Target, a dehydrogenase from Halobacteria (possibly a single domain of it): MTALSDDVDQTTFARSRANVYGLFAAIFDGDVAALIEARDDGVFCRLASTLPGDIDCTPLDDLDDEALSFAYENLFVVPGTHYVPPFASAHATTPSESFESPSAYHDVGTAGEFLGKPAANFSELYAQFGFTPTRGDGIPDHIAAIFDFQRALCHHEAAMRDDGDDPSRLLDVQRSVYPALAWLDAFDDAVHERDSAVGAFWTLSRLARTFVAWDATASPAASTETARTVPLTDETNRSTTTSQTTSTDDDN

Starting binder, a nanobody of 122 residues: QVQLQESGGGLVQPGGSLRLSCSASGSISSDFNFGWYRQALGKQRELVANIRSSGKTAYIDSVKGRFTISRDNAKNMVYLQMNSLKPEDTAVYFCNAYDPRWMRFRDYEDYWGQGTQVTVSS

The site combines a helical stretch of the target, carrying Glu66, Phe70, Glu73 and Val77, with loops that include Val78, Pro79, Tyr83, Phe87, Leu115, Asp137 and Asp141. The binder starts with its CDR2 and nearby framework against the helix and its CDR3 across the loops. Residues are numbered sequentially along each chain, not by an antibody scheme.

All structures and effects on binding are computed, not measured, and reflect how a structure prediction model judges the interface. Each mutant is built on the incumbent, the best design up to that point, and compared with it.

## Mutant 1: position 52

Arg52Val replaces a CDR2 arginine that forms a salt bridge with the target's Glu73 and rests against Val77. If the binder takes on this replacement, its engagement with the target is predicted to be impaired. The mutant has no reliable placement on the target, so its contacts cannot be read. A short, uncharged valine presumably cannot stand in for the ion pair. The starting design remains the incumbent.

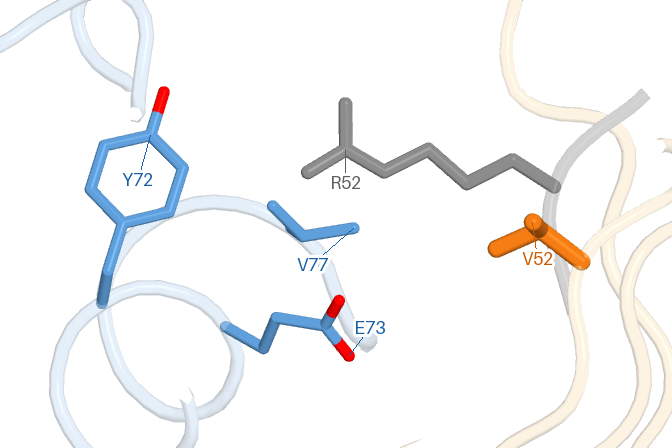
Arg52Val beside target Tyr72, Glu73 and Val77, with the old side chain gray, the new one orange and the target's residues blue. Each close-up shows one of several predicted models, with close polar atoms joined by dashes; only those that persist from model to model count as bonds in the text.

## Mutant 2: position 58

Ala58Arg enlarges a CDR2 residue that sits against the target's Glu73. As for this mutant, it ends up binding worse in the model, which cannot dock it convincingly. A positive charge near a glutamate looks attractive, but the spot may have room only for a small side chain. Ala58 stays.

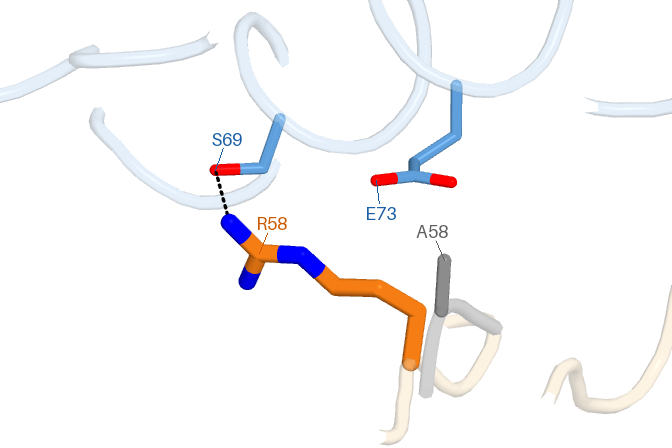
Ala58Arg with target Ser69 and Glu73.

## Mutant 3: position 50

Asn50Lys alters a CDR2 residue that hydrogen-bonds to the target's Glu73 and leans on Val78. Should the binder carry it, its predicted affinity falls sharply. No dependable complex emerges. Lysine is probably too long for this position, and its charge would lie awkwardly beside the nonpolar valine. The incumbent is unchanged.

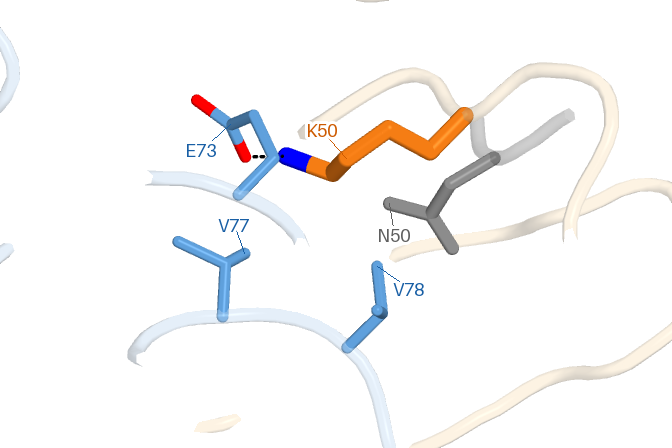
Asn50Lys with target Glu73, Val77 and Val78.

## Mutant 4: position 102

Trp102Ile removes a CDR3 ring that lies against the target's Pro102 and Phe114. With this replacement, the modelled association improves. Ile102 makes no lasting contact, and the binder's Arg104 loses its packing and backbone hydrogen bond to target Leu115. These losses do not explain the gain, though the loop may settle more easily without a bulky ring. This mutant becomes the incumbent.

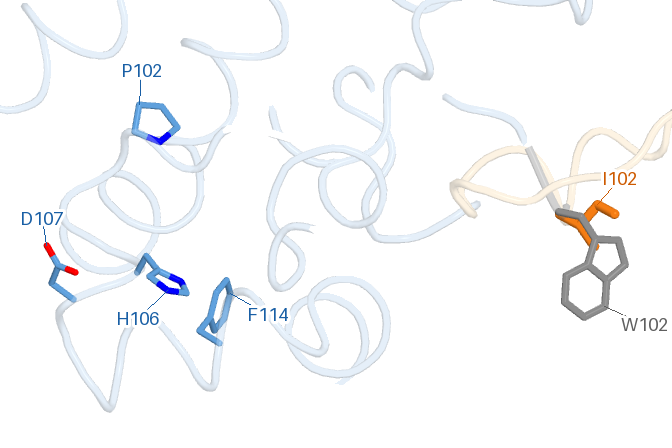
Trp102Ile with target Pro102, His106, Asp107 and Phe114.

## Mutant 5: positions 100, 102 and 105

Pro100Arg+Ile102Arg+Phe105Asp puts charges into CDR3. Pro100 only grazes the target's Phe87 and Ile139, and the other two residues now have no consistent partner. If the binder takes on this set, its computed engagement is severely impaired.

Arg100 lies on target Val77, pairs with Asp137 and hydrogen-bonds to His142. Arg102 finds no partner, Asp105 brushes Leu115, and the binder's Arg104 gains a salt bridge to Asp141. The binder also shifts on the target, which may outweigh these favorable-looking pairs, but no single replacement can be blamed. The set is dropped.

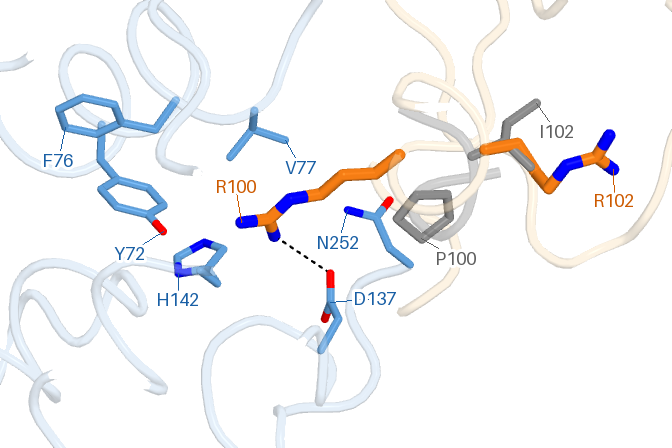
Pro100Arg and Ile102Arg with target Tyr72, Phe76, Val77, Asp137, His142 and Asn252.

## Mutant 6: position 104

Arg104Ser shortens a CDR3 side chain that packs against the target's Phe87. As for this mutant, it is predicted to bind far worse. Ser104 only skims Pro85, and the binder moves. Its Arg101 picks up target Ile139, while its framework Tyr37 loses a hydrogen bond to the Pro79 backbone. The long arginine appears to anchor the loop in a way serine cannot, and it is retained.

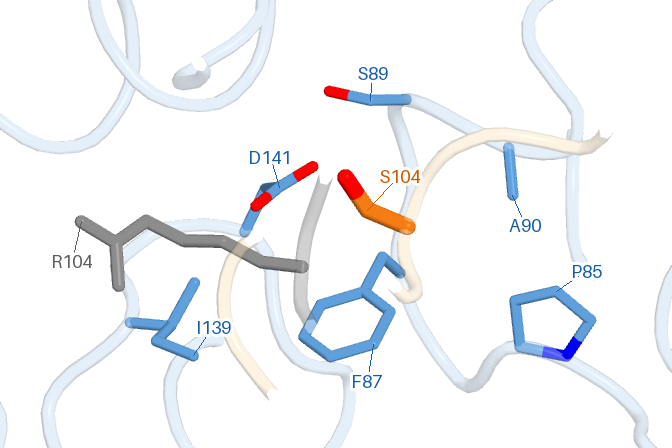
Arg104Ser with target Pro85, Phe87, Ser89, Ala90, Ile139 and Asp141.

## Mutant 7: position 108

Tyr108Ile exchanges a CDR3 ring that covers the target's Pro79 and Tyr83. Should the binder carry it, its expected affinity drops steeply. Ile108 keeps Tyr83 but loses Pro79, and the binder's Tyr98 gains a hydrogen bond to the Val77 backbone. A branched side chain may support this loop arrangement less well than a flat ring. Tyr108 stays.

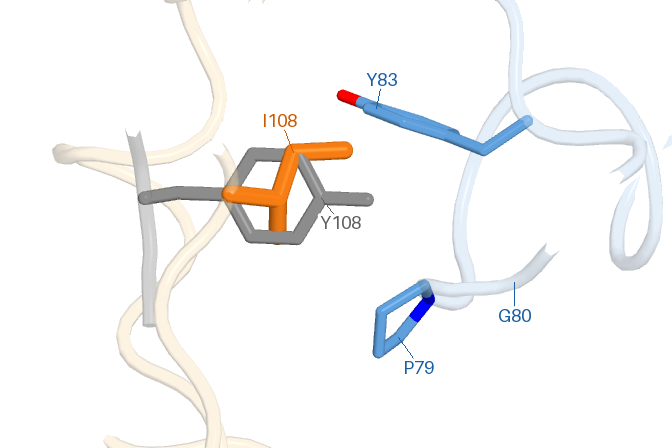
Tyr108Ile with target Pro79, Gly80 and Tyr83.

## Mutant 8: positions 100, 105, 106 and 110

Pro100Arg+Phe105Asp+Arg106Pro+Asp110Gly reworks much of CDR3. Pro100 lightly touches the target's Phe87 and Ile139, Phe105 has no regular partner, Arg106 grazes Ala90, Thr93 and Thr94, and Asp110 sits against Pro79. With this set, the predicted association improves.

Arg100 rests on target Val77 and forms a salt bridge with Asp137, and Pro106 packs on Pro85. Asp105 brushes Tyr83 and Pro85, while Gly110 makes no lasting contact. Elsewhere in the binder, Met103 gains Val78, Arg104 regains Leu115 and hydrogen-bonds to Ser89, and Tyr108 leaves Tyr83. The binder's Asp61 also no longer sits near the like-charged Glu66.

Pro100Arg and Phe105Asp appear in mutant 5 as well, so their value seems to depend on the surrounding loop, which proline and glycine may reshape. All four replacements enter the incumbent, with the credit shared.

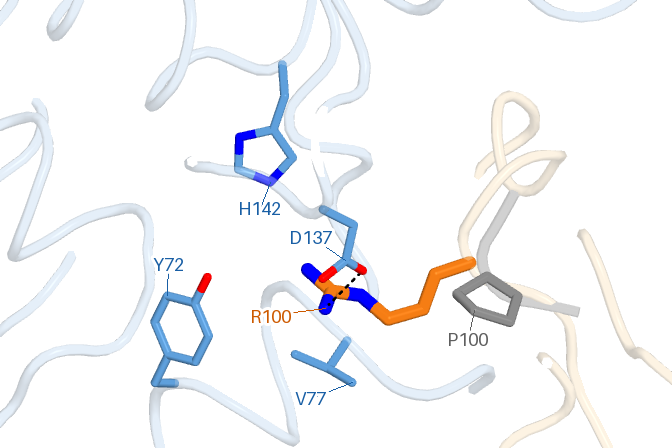
Pro100Arg with target Tyr72, Val77, Asp137 and His142.

## Mutant 9: position 50

Asn50Met replaces the amide that hydrogen-bonds to the target's Glu73 and touches Val78. If the binder takes it on, its modelled engagement is impaired. Met50 packs against both residues but loses the hydrogen bond. Together with the lysine result, this suggests that the position suits a short, neutral hydrogen-bond donor. Asn50 is kept.

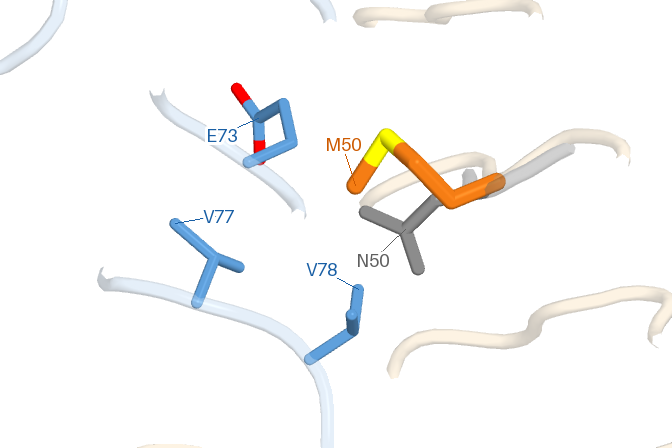
Asn50Met with target Glu73, Val77 and Val78.

## Mutant 10: positions 56, 104 and 106

Lys56His+Arg104Phe+Pro106Trp introduces aromatic rings. Lys56, in CDR2, hydrogen-bonds to the backbone of target Gly30, and Pro106 rests on Pro85. Arg104 packs on Phe87 and Leu115, hydrogen-bonds to Ser89 and the Leu115 backbone, and pairs with Asp141. As for this combination, the binder ends up with far worse predicted binding.

His56 merely grazes Ser69 and Glu73. Phe104 keeps the packing but none of the polar bonds. Trp106 spreads over Val84, Pro85, Ala90, His91 and Arg194 and bonds to the Ala90 backbone, while the binder's Tyr108 loses Pro79. The added packing apparently fails to repay the lost polar bonds, though the three effects cannot be separated. None is adopted.

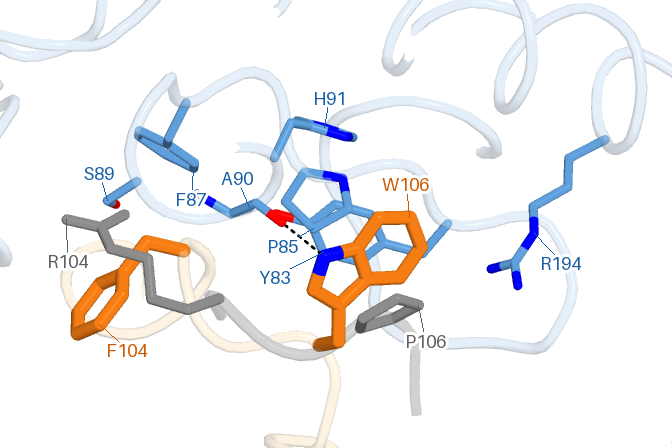
Arg104Phe and Pro106Trp with target Tyr83, Pro85, Phe87, Ser89, Ala90, His91 and Arg194.

## Mutant 11: position 98

Tyr98Arg changes a CDR3 residue lying across the target's Val77, Val78 and Pro79. Should the binder carry it, its computed affinity falls sharply. The model finds no trustworthy placement. The likely problem is a long, charged side chain pressed against a nonpolar patch. The incumbent stands.

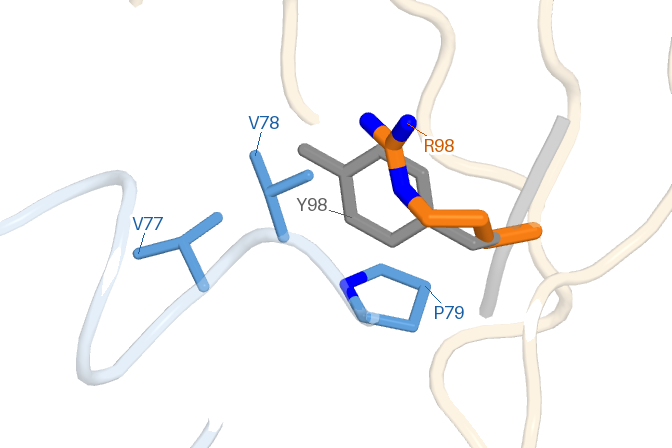
Tyr98Arg with target Val77, Val78 and Pro79.

## Mutant 12: positions 56, 96, 100 and 105

Lys56Pro+Asn96His+Arg100Gly+Asp105Glu spans CDR2 and CDR3. Lys56 bonds to the target's Gly30 backbone, and Arg100 engages Val77 and Asp137. Asn96 lightly touches Pro79, as Asp105 does Tyr83 and Pro85. With this set, the modelled association deteriorates badly.

His96 packs on Pro79, but Pro56 and Glu105 have no steady partners and Gly100 only brushes Phe87. The binder's Arg104 also loses its packing on Leu115, and Pro106 leaves Pro85. Losing the bonds to Asp137 and Gly30 is a plausible cause, although neither loss is tested alone. The set is discarded.

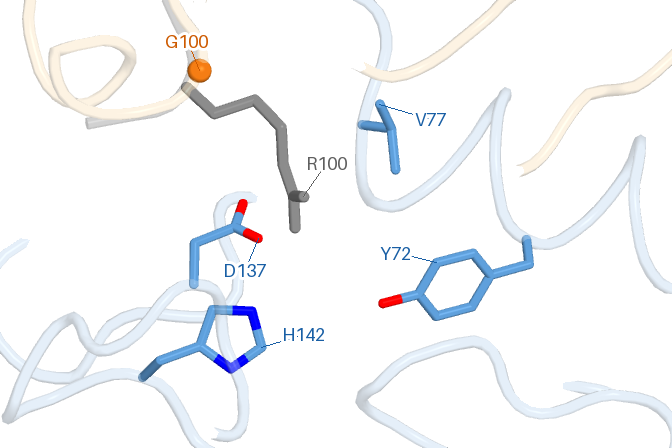
Arg100Gly with target Tyr72, Val77, Asp137 and His142.

## Mutant 13: positions 98, 106 and 108

Tyr98Thr+Pro106Leu+Tyr108Leu alters the CDR3 contacts of Tyr98 with target Val77, Val78 and Pro79, of Pro106 with Pro85, and of Tyr108 with Pro79. If the binder takes on all three, its engagement is expected to be greatly impaired.

Thr98 retains only Pro79, Leu106 still meets Pro85, and Leu108 touches Pro79 and Gly80. The contacts alone say little about so large a drop. Losing the ring at 108, as in mutant 7, or the proline's rigidity may contribute. The incumbent holds.

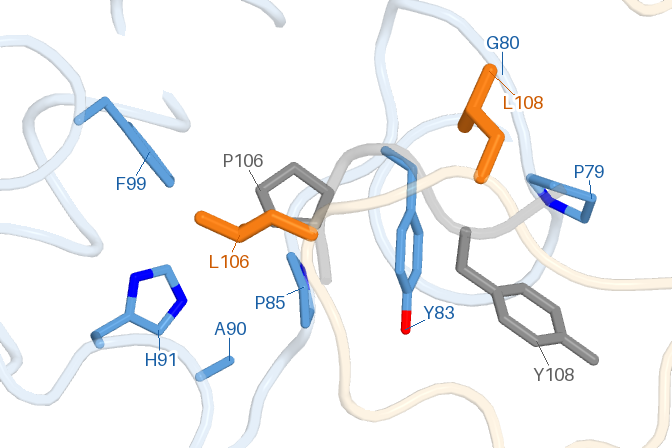
Pro106Leu and Tyr108Leu with target Pro79, Gly80, Tyr83, Pro85, Ala90, His91 and Phe99.

## Mutant 14: positions 98, 99 and 102

Tyr98Ala+Asp99Asn+Ile102Arg trims the ring covering the target's Val77, Val78 and Pro79 and changes two CDR3 residues that lack steady contacts. As for this mutant, it ends up binding better in the prediction.

Ala98 keeps only Pro79, and neither Asn99 nor Arg102 finds a partner. The binder's Asn50, Asn96 and Arg100 gain packing on target Glu73, Pro79 and Asp137, respectively. Meanwhile, Arg104 loses its bond to Ser89, Pro106 leaves Pro85 and Tyr108 leaves Pro79. A smaller residue at 98 may let its neighbors settle closer, and the more positive loop may suit this acidic target, but no replacement is isolated. All three are carried forward.

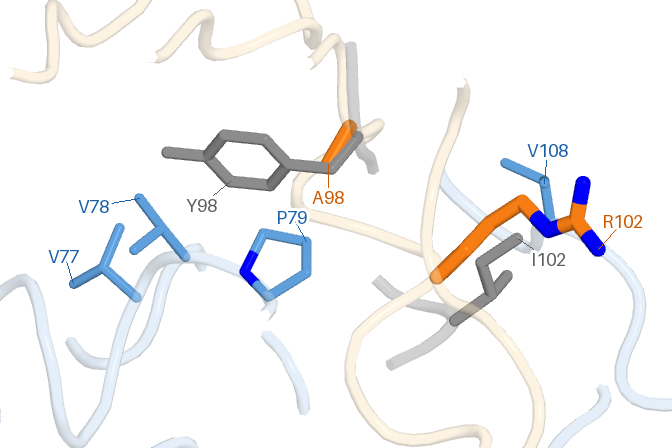
Tyr98Ala and Ile102Arg with target Val77, Val78, Pro79 and Val108.

## The resulting design

The best design overall is mutant 14: QVQLQESGGGLVQPGGSLRLSCSASGSISSDFNFGWYRQALGKQRELVANIRSSGKTAYIDSVKGRFTISRDNAKNMVYLQMNSLKPEDTAVYFCNAANRRRMRDPDYEGYWGQGTQVTVSS

It differs from the start by Tyr98Ala+Asp99Asn+Pro100Arg+Trp102Arg+Phe105Asp+Arg106Pro+Asp110Gly, all in CDR3. Its interface is modelled with confidence, and its predicted binding is far better than the starting design's. It contains every replacement of mutant 5, so a set that fares badly in one loop can still belong in another.

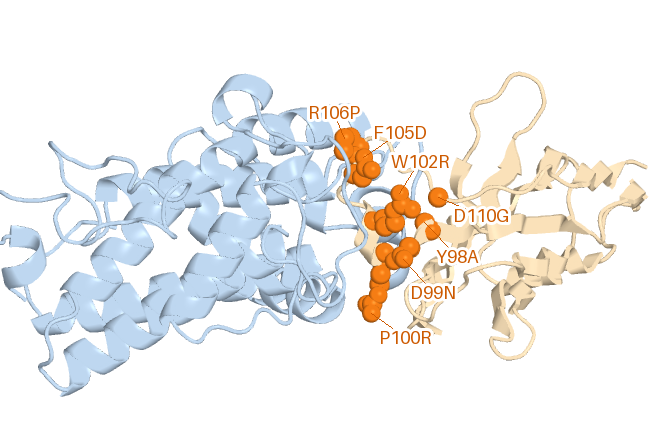
The whole final complex, with the target pale blue, the binder pale orange and the side chains that differ from the start as orange spheres.

## What this target wants

Around the target's Glu73, the predictions favor a short hydrogen-bond donor at binder position 50, arginine at 52 and a small residue at 58. Lys56 also pairs with Glu73 in the final model and bonds to the Gly30 backbone. Extra positive charge at 50 or 58 is disfavored.

The target's nonpolar Phe70, Val78, Pro79 and Tyr83 are covered by the binder's Tyr37, Leu47, Ile60 and Met103, none of them varied here, with Asn96 and Ala98 also on Pro79. At 98, the predictions accept tyrosine or, in the final loop, alanine, but not arginine. They favor keeping Tyr108, although its final contacts do not show why.

On the acidic loop, the favored design pairs binder Arg100 with target Asp137 and Arg104 with Asp141, the latter arginine also packing on Phe87 and Leu115. The predictions argue against shortening Arg104 or keeping tryptophan at 102, and they give no reason to add bulk merely to touch more of the target.